Scientist: What is the target?

Colleague: A eukaryotic phosphoribosyl-AMP cyclohydrolase, or possibly one domain of it. The site spans helices and strands rich in hydrophobic side chains, along with neighbouring loops.

Scientist: Here is the target sequence: MEVLFKPTKASEVPIRHDYDQAVSYFVGAAAAGDDIGIKEDKGFAINPWTAVRFENSKTILNADSATAMGEYYFTTLEGTVAKVEYTFQYKRGADGNLKIVVHHSSLPYSP

And the starting design, a helical minibinder: LGLAGLFIFYLISMLKKLEGDDEALRKLKREHPEVSEEELRERVRRAIRVFERAAEEMPPDDPEFVEWLRRVLREQ

Backbone model:
């Protein structure tokens, strides 16, 4: 099962190619298993966020795939809001289920 | 919900699996030595609540997206 996953807070393995490596990023290396877990991963999703909000910009629909760009906003315990830009692409897999095939996140330009 | 909603539900599923896995939590504790195991469990529970609220607060799906989704899932 393949994906192109590029998160914002990974430096050792910044681009990942399977869902276990994506799980490692979001919930920590322990959840991915001993052979797959990536040491730098502390679990982005388990940071003590107080709020998360998604704002989609646009979704482009094709016959068997869909692509979207937008922003997510993560609020910290201190009340700071981190704005992150996303790109998602989903595609129908051979089993007939939708699967994410591209998930790219970036930080906004900072002059 | 759109594509972002699909991702949020996937993420919630990952967090709930972690919440129910004491061994995984114990291993994760080793990577957060300054955080007690009890606090780490609370962070997982908080994450679930925060992402569930995010899903609830999303605007209704665009009718065009709903139609696309229904069609794609029907056409093997």
């Amino acid at each position: 099962m393949e994906v192109l996953f590029k998160p914002t807070k990974a430096s050792e393995v910044p681009i990942r190619h399977d869902y276990d490596q994506a799980v490692s990023y979001f919930v920590g290396a322990a959840a991915a298993g001993d052979d797959i877990g990536i040491k730098e991963d502390k679990g982005f999703a388990i940071n003590p966020w107080t709020a998360v909000r998604f704002e989609n910009s646009k979704t482009i629909l094709n016959a068997d795939s869909a692509t979207a760009m937008g922003e997510y906003y993560f609020t910290t315990l201190e009340g700071t809001v981190a704005k992150v830009e996303y790109t998602f692409q989903y595609k129908r897999g051979a089993d007939g289920n939708l699967k994410i095939v591209v998930h790219h996140s970036s930080l906004p330009y900072s002059p | 919900l759109g594509l972002a909603g699909l991702f949020i539900f996937y993420l919630i599923s990952m967090l709930k699996k972690l919440e129910g896995d004491d061994e995984a939590l114990r291993k994760l504790k080793r990577e957060h030595p300054e955080v007690s195991e009890e606090e780490l469990r609370e962070r997982v529970r908080r994450a679930i609540r925060v992402f569930e609220r995010a899903a609830e607060e999303m605007p209704p799906d665009d009718p065009e997206f709903v139609e696309w989704l229904r069609r794609v899932l029907r056409e093997q």

Colleague: All the structures and changes in binding we discuss are predictions, not measurements. Each step mutates the template, the best design so far, and is compared with it.

Scientist: What does L11Y+W68I do?

Colleague: The design is far less likely to bind, by the model. In helix 4, tryptophan reaches the target's L61, S65, A66 and L98 and hydrogen-bonds to the N62 backbone, while isoleucine keeps only L61. In helix 1, tyrosine trades the target's A45 for F44. Losing the broad indole ring is a plausible cost, though either mutation could be responsible.

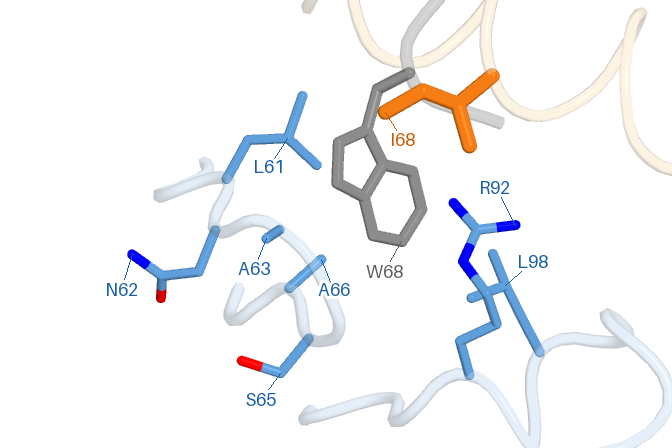
W68I near target L61, N62, S65, A66 and L98, with the old side chain gray, the new one orange and target residues blue. Only one of the repeated predictions is pictured each time, with dashes for its possible hydrogen bonds; the text follows the consensus of the predictions, so the two can differ.

Scientist: And A4S+L6I, in helix 1?

Colleague: Predicted binding hardly changes. Serine stays against the target's F54 and adds a hydrogen bond to Y86, and isoleucine reaches L98 as well as Y90. The binder's L3 loses contacts, perhaps offsetting those gains. The template stays.

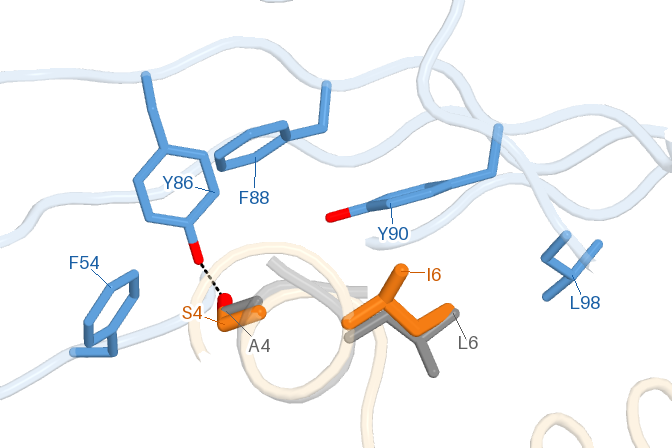
A4S+L6I with target F54, Y86, Y90 and L98.

Scientist: What about L73I?

Colleague: By the model, it is about as likely to bind. This helix 4 leucine only grazes the target's G96 and L98, and isoleucine grazes just G96, so there seems little at stake.

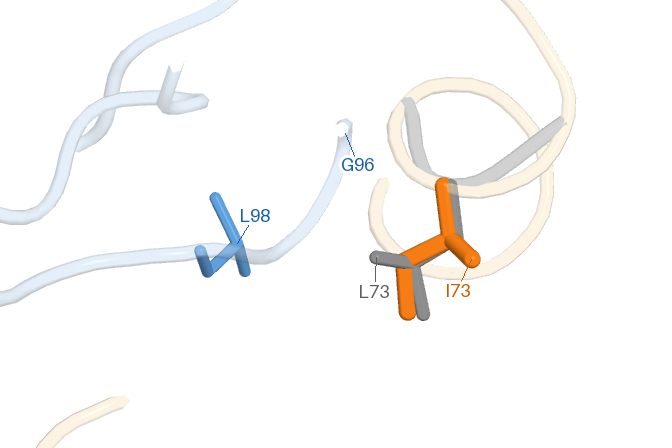
L73I beside target G96 and L98.

Scientist: How does E31D+W68T fare?

Colleague: It comes out level in the model, so neither is kept. In helix 2, glutamate simply rests against the target's A29, whereas aspartate hydrogen-bonds to the backbone of A29, A30 and A31. Threonine, meanwhile, keeps only the target's L61 from the tryptophan's patch. A gain and a loss may be cancelling.

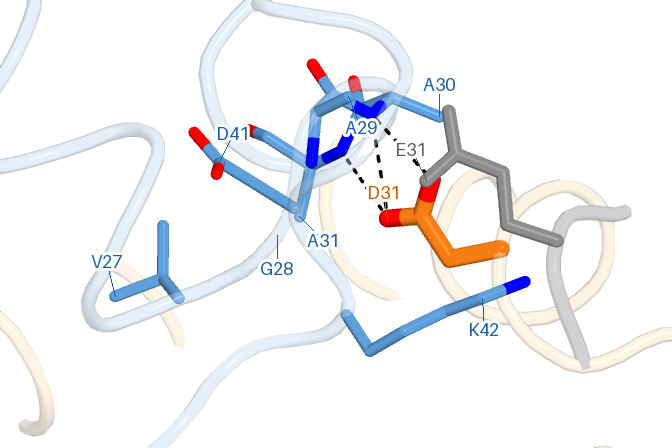
E31D with target G28, A29, A30, A31 and K42.

Scientist: What happens with I8L+R43P?

Colleague: The modelled chance of binding stays much the same. In helix 1, leucine meets the target's F54 as isoleucine does, a like-for-like hydrophobic swap. In helix 3, arginine and proline both only skim the target's I46.

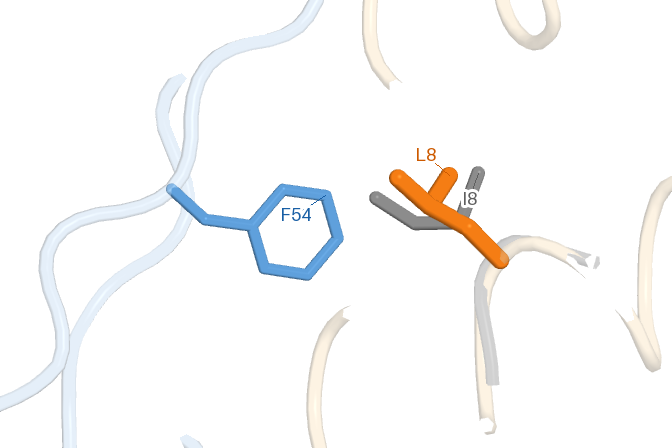
I8L beside target F54.

Scientist: And F7K+A47V+Q76E?

Colleague: That is much less likely to bind, by the model. The binder's F7, in helix 1, sits among the target's F26, F54, F88 and H103. Lysine hydrogen-bonds to Y86 but gives up F26 and H103, and burying a charge among rings is usually costly. It is the likeliest cause, though not isolated: valine in helix 3 adds contact with the target's A45, and the terminal residue remains marginal.

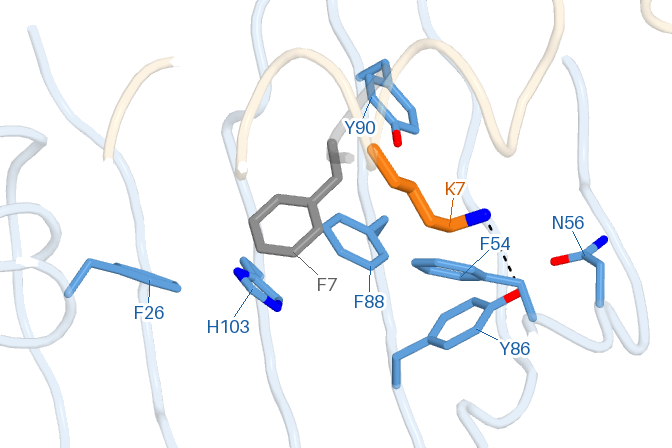
F7K among target F26, F54, Y86, F88 and H103.

Scientist: What does F51Q+Q76G give?

Colleague: A design less likely to bind, by the model. The binder's F51, in helix 3, lies against the target's A45, V52 and F74, while polar glutamine only brushes V52. Residue 76 has little contact either way, so I suspect the lost hydrophobic ring.

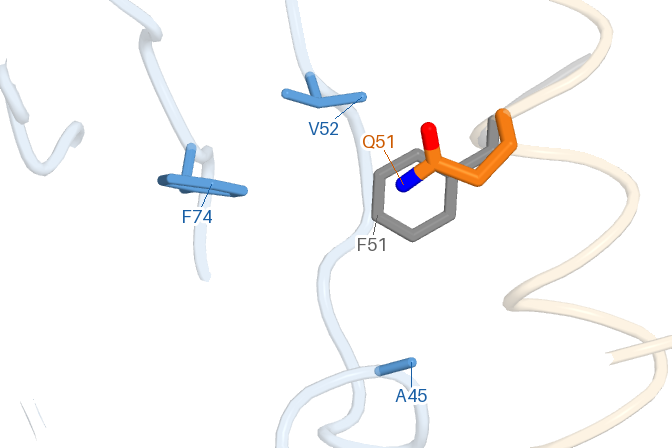
F51Q with target A45, V52 and F74.

Scientist: What about E31D alone?

Colleague: It is more likely to bind, by the model, and becomes the template. Aspartate again hydrogen-bonds to the target's backbone from A29 to A31, and the binder's R30 gains a salt bridge to the target's D34. The shorter side chain seems to place its carboxylate well against this helix end. This also suggests that W68T cancels the benefit when the two are paired.

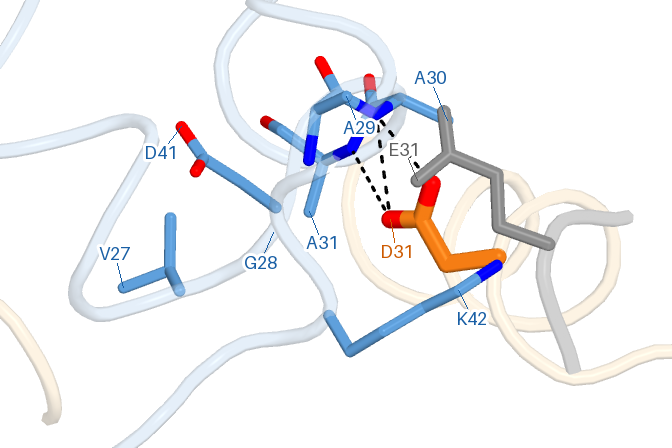
E31D against target G28, A29, A30 and A31.

Scientist: And L6V+K27R+F65V?

Colleague: By the model, binding becomes more likely again, and all three enter the template. V6 keeps the target's Y90 and adds I100. In helix 2, arginine hydrogen-bonds to the backbone of the target's A30 and A31, where lysine only touches A30. In helix 4, valine settles against the target's T59 and L61, while phenylalanine only skims L61. The credit can't be divided among them.

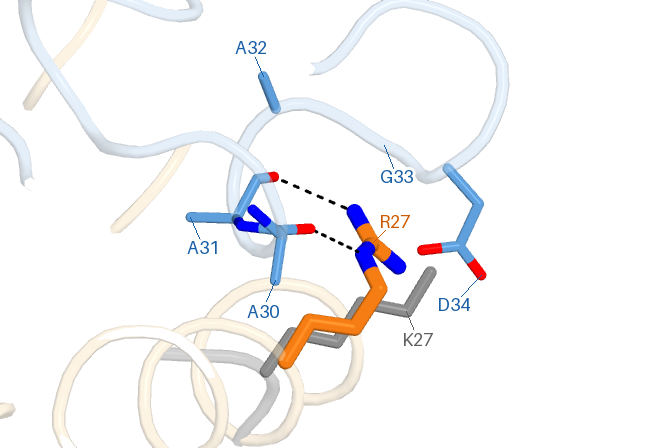
K27R with target A30, A31 and D34.

Scientist: How about F7Y+F51M+W68L?

Colleague: The model makes that far less likely to bind. Tyrosine keeps the phenylalanine's partners and adds the target's Y72, but brings a hydroxyl into largely nonpolar surroundings. Methionine retains only the target's V52, and leucine only L61. Losing two aromatic side chains could account for the drop, so the tyrosine can't be judged separately.

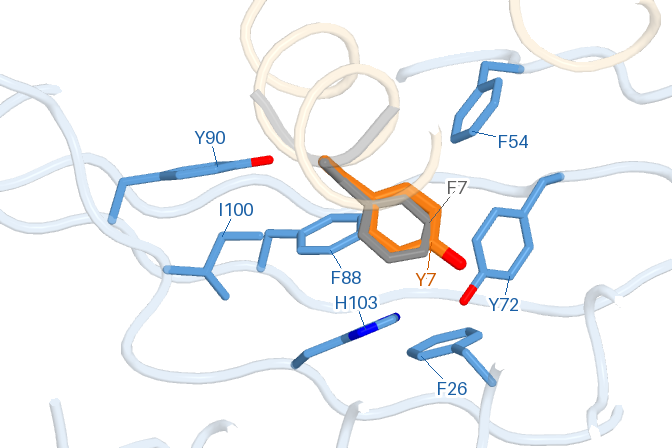
F7Y among target F26, F54, Y72, F88, I100 and H103.

Scientist: What does R27K+D31E+V65F do?

Colleague: It leaves the design much less likely to bind, by the model. All three restore starting residues. Lysine forms a salt bridge with the target's D34 but lacks arginine's backbone hydrogen bonds. Glutamate still bonds to the target's A29 and A30 but loses G28, A31 and K42, and phenylalanine loses T59. Apparently the salt bridge doesn't make up for the closer fit.

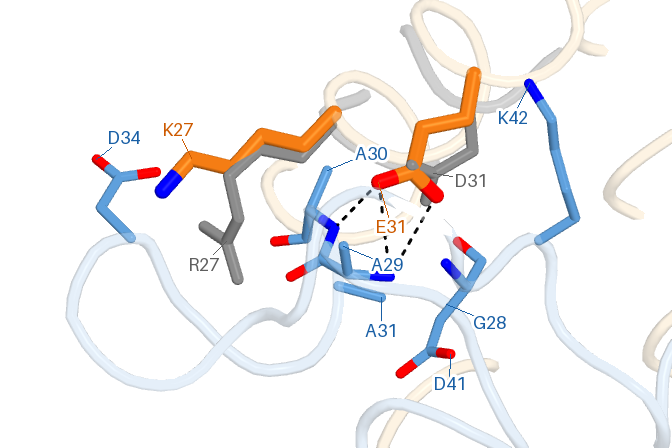
D31E+R27K with target G28, A29, A30, A31, D34 and K42.

Scientist: And I8K+A24F?

Colleague: Binding is less likely, by the model. In helix 2, phenylalanine reaches the target's V27 and A31, more than alanine manages. But lysine loses isoleucine's contact with the target's F54, and the binder's A4 and F7 lose F54 and F26 respectively. Either the charge or the added bulk may unsettle helix 1.

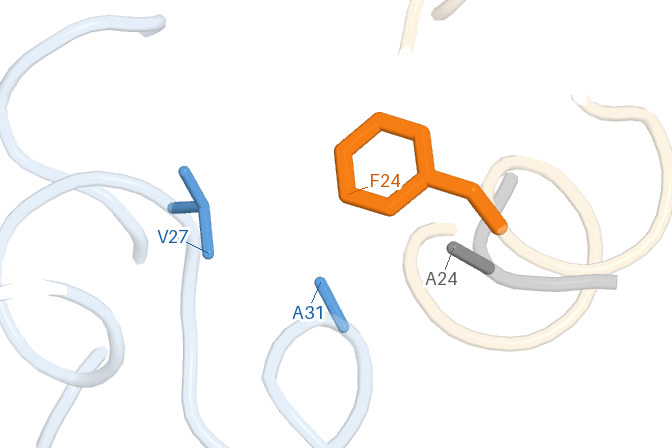
A24F beside target V27 and A31.

Scientist: What about A4P+V35M+F51Y?

Colleague: The prediction is essentially unchanged, and so is the template. Proline meets the target's F54 as alanine does, and loop residue 35 has no lasting contact in either form. Tyrosine keeps the target's A45 and V52, and gains a hydrogen bond to the A45 backbone while losing F74.

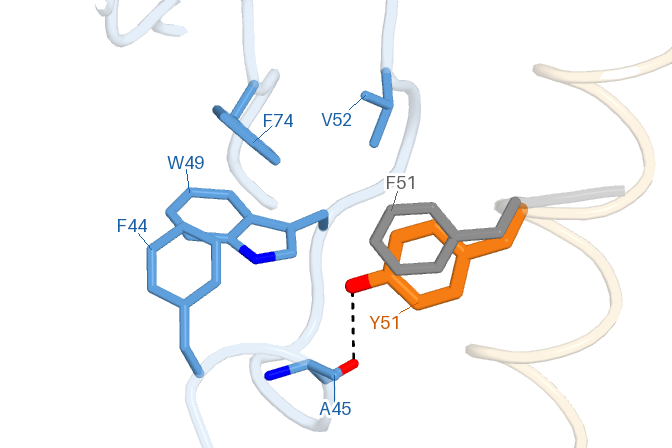
F51Y with target A45, V52 and F74.

Scientist: And F51Y by itself?

Colleague: It is neither more nor less likely to bind, by the model, and isn't kept. The same exchange appears, and the binder's V50 again loses the target's V52. The new hydrogen bond seems roughly to pay for the lost hydrophobic contact.

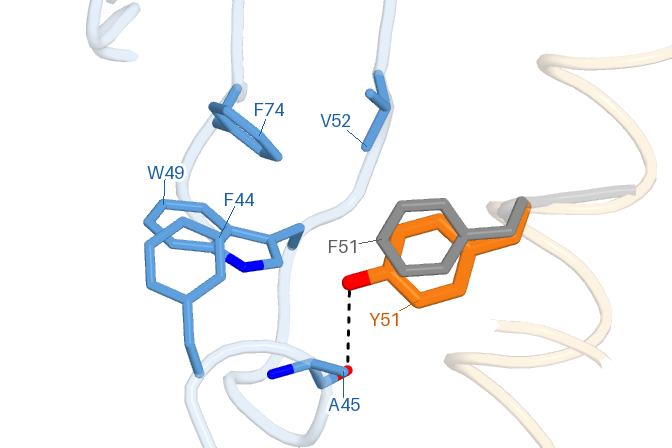
F51Y alone, near target A45, V52 and F74.

Scientist: How does R27S+D31N+F51W fare?

Colleague: By the model, it is less likely to bind. Serine still touches the target's A30 but loses the backbone hydrogen bonds. Asparagine, similar in size to aspartate but uncharged, loses its bonds too, hinting that the carboxylate matters. Tryptophan trades the target's A45 for F54. Any of these could contribute.

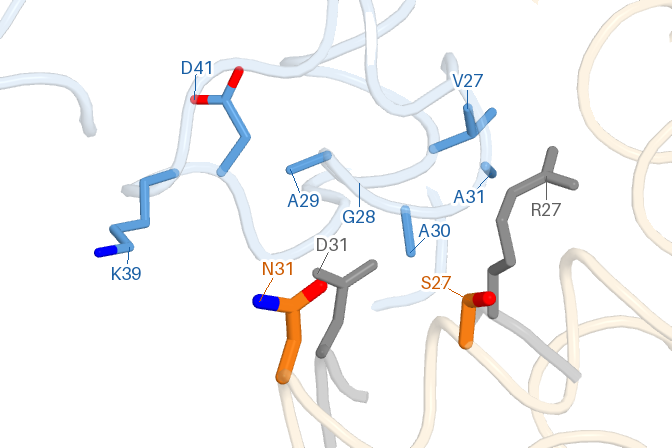
D31N+R27S near target G28, A29, A30 and A31.

Scientist: What about A4P alone?

Colleague: The model sees no real difference. Contact with the target's F54 persists, and proline is often tolerated in the first turn of a helix, where its missing backbone NH matters little.

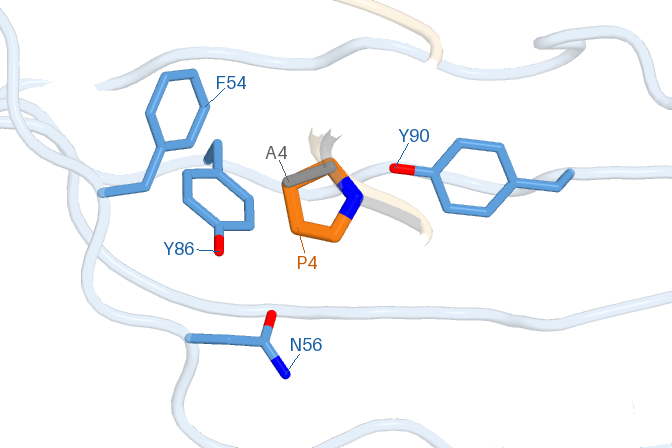
A4P beside target F54.

Scientist: And F51Y+M58A?

Colleague: This pair is more likely to bind, by the model, and becomes the template. Tyrosine again gains the target's A45 backbone and loses F74. Alanine, in a binder loop, gives up methionine's contact with the target's F54. Since F51Y alone is neutral, the gain points to M58A or the combination, but the contacts don't explain it.

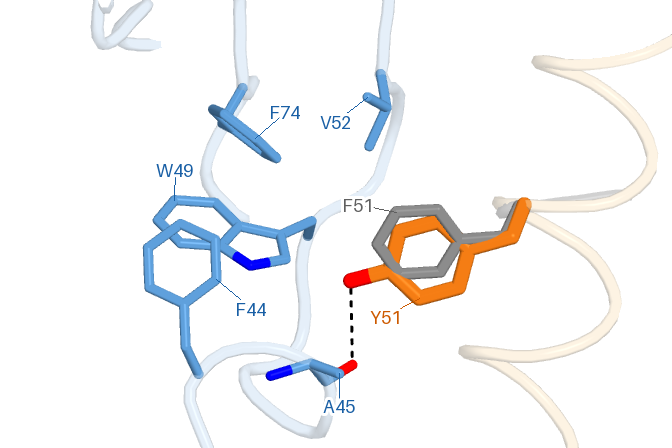
F51Y near target A45, W49, V52 and F74.

Scientist: Which design is best overall?

Colleague: That one, carrying L6V+K27R+E31D+F51Y+M58A+F65V. By the model, it is far more likely to bind than the start, and its interface is predicted with confidence.

Its sequence is: LGLAGVFIFYLISMLKKLEGDDEALRRLKRDHPEVSEEELRERVRRAIRVYERAAEEAPPDDPEVVEWLRRVLREQ

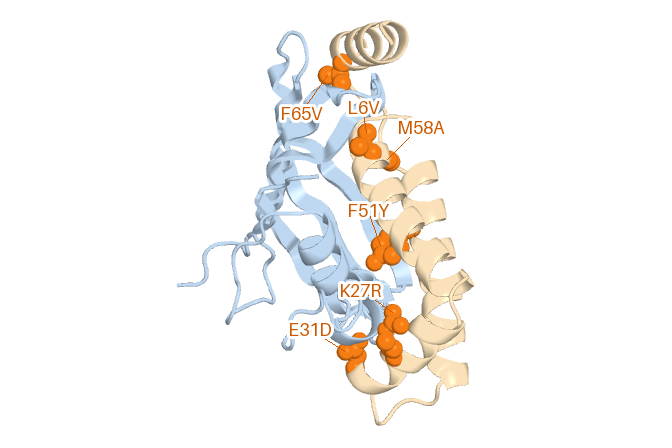
The final complex, with the target pale blue, the binder pale orange and side chains that differ from the start as orange spheres.

Scientist: So what does this target want from a binder?

Colleague: The predictions favor a hydrophobic helix 1, with F7 among the target's aromatic rings and isoleucine or leucine at binder position 8 against the target's F54. They favor phenylalanine or tyrosine at binder position 51, over the target's A45 and V52, and tryptophan at 68, spanning the target's L61 to A66 and L98. In helix 2, they favor D31, the only mutation that helps when tested alone, and R27, both bonding to the target's backbone around A30. Valine at binder positions 6 and 65 and alanine at 58 belong to favorable combinations, while position 4 tolerates small residues or proline.

The things to avoid, judged mostly from combined mutations, are lysine at binder positions 7 or 8, nonaromatic replacements at 51 or 68, and side chains at 27 and 31 that give up the backbone hydrogen bonds.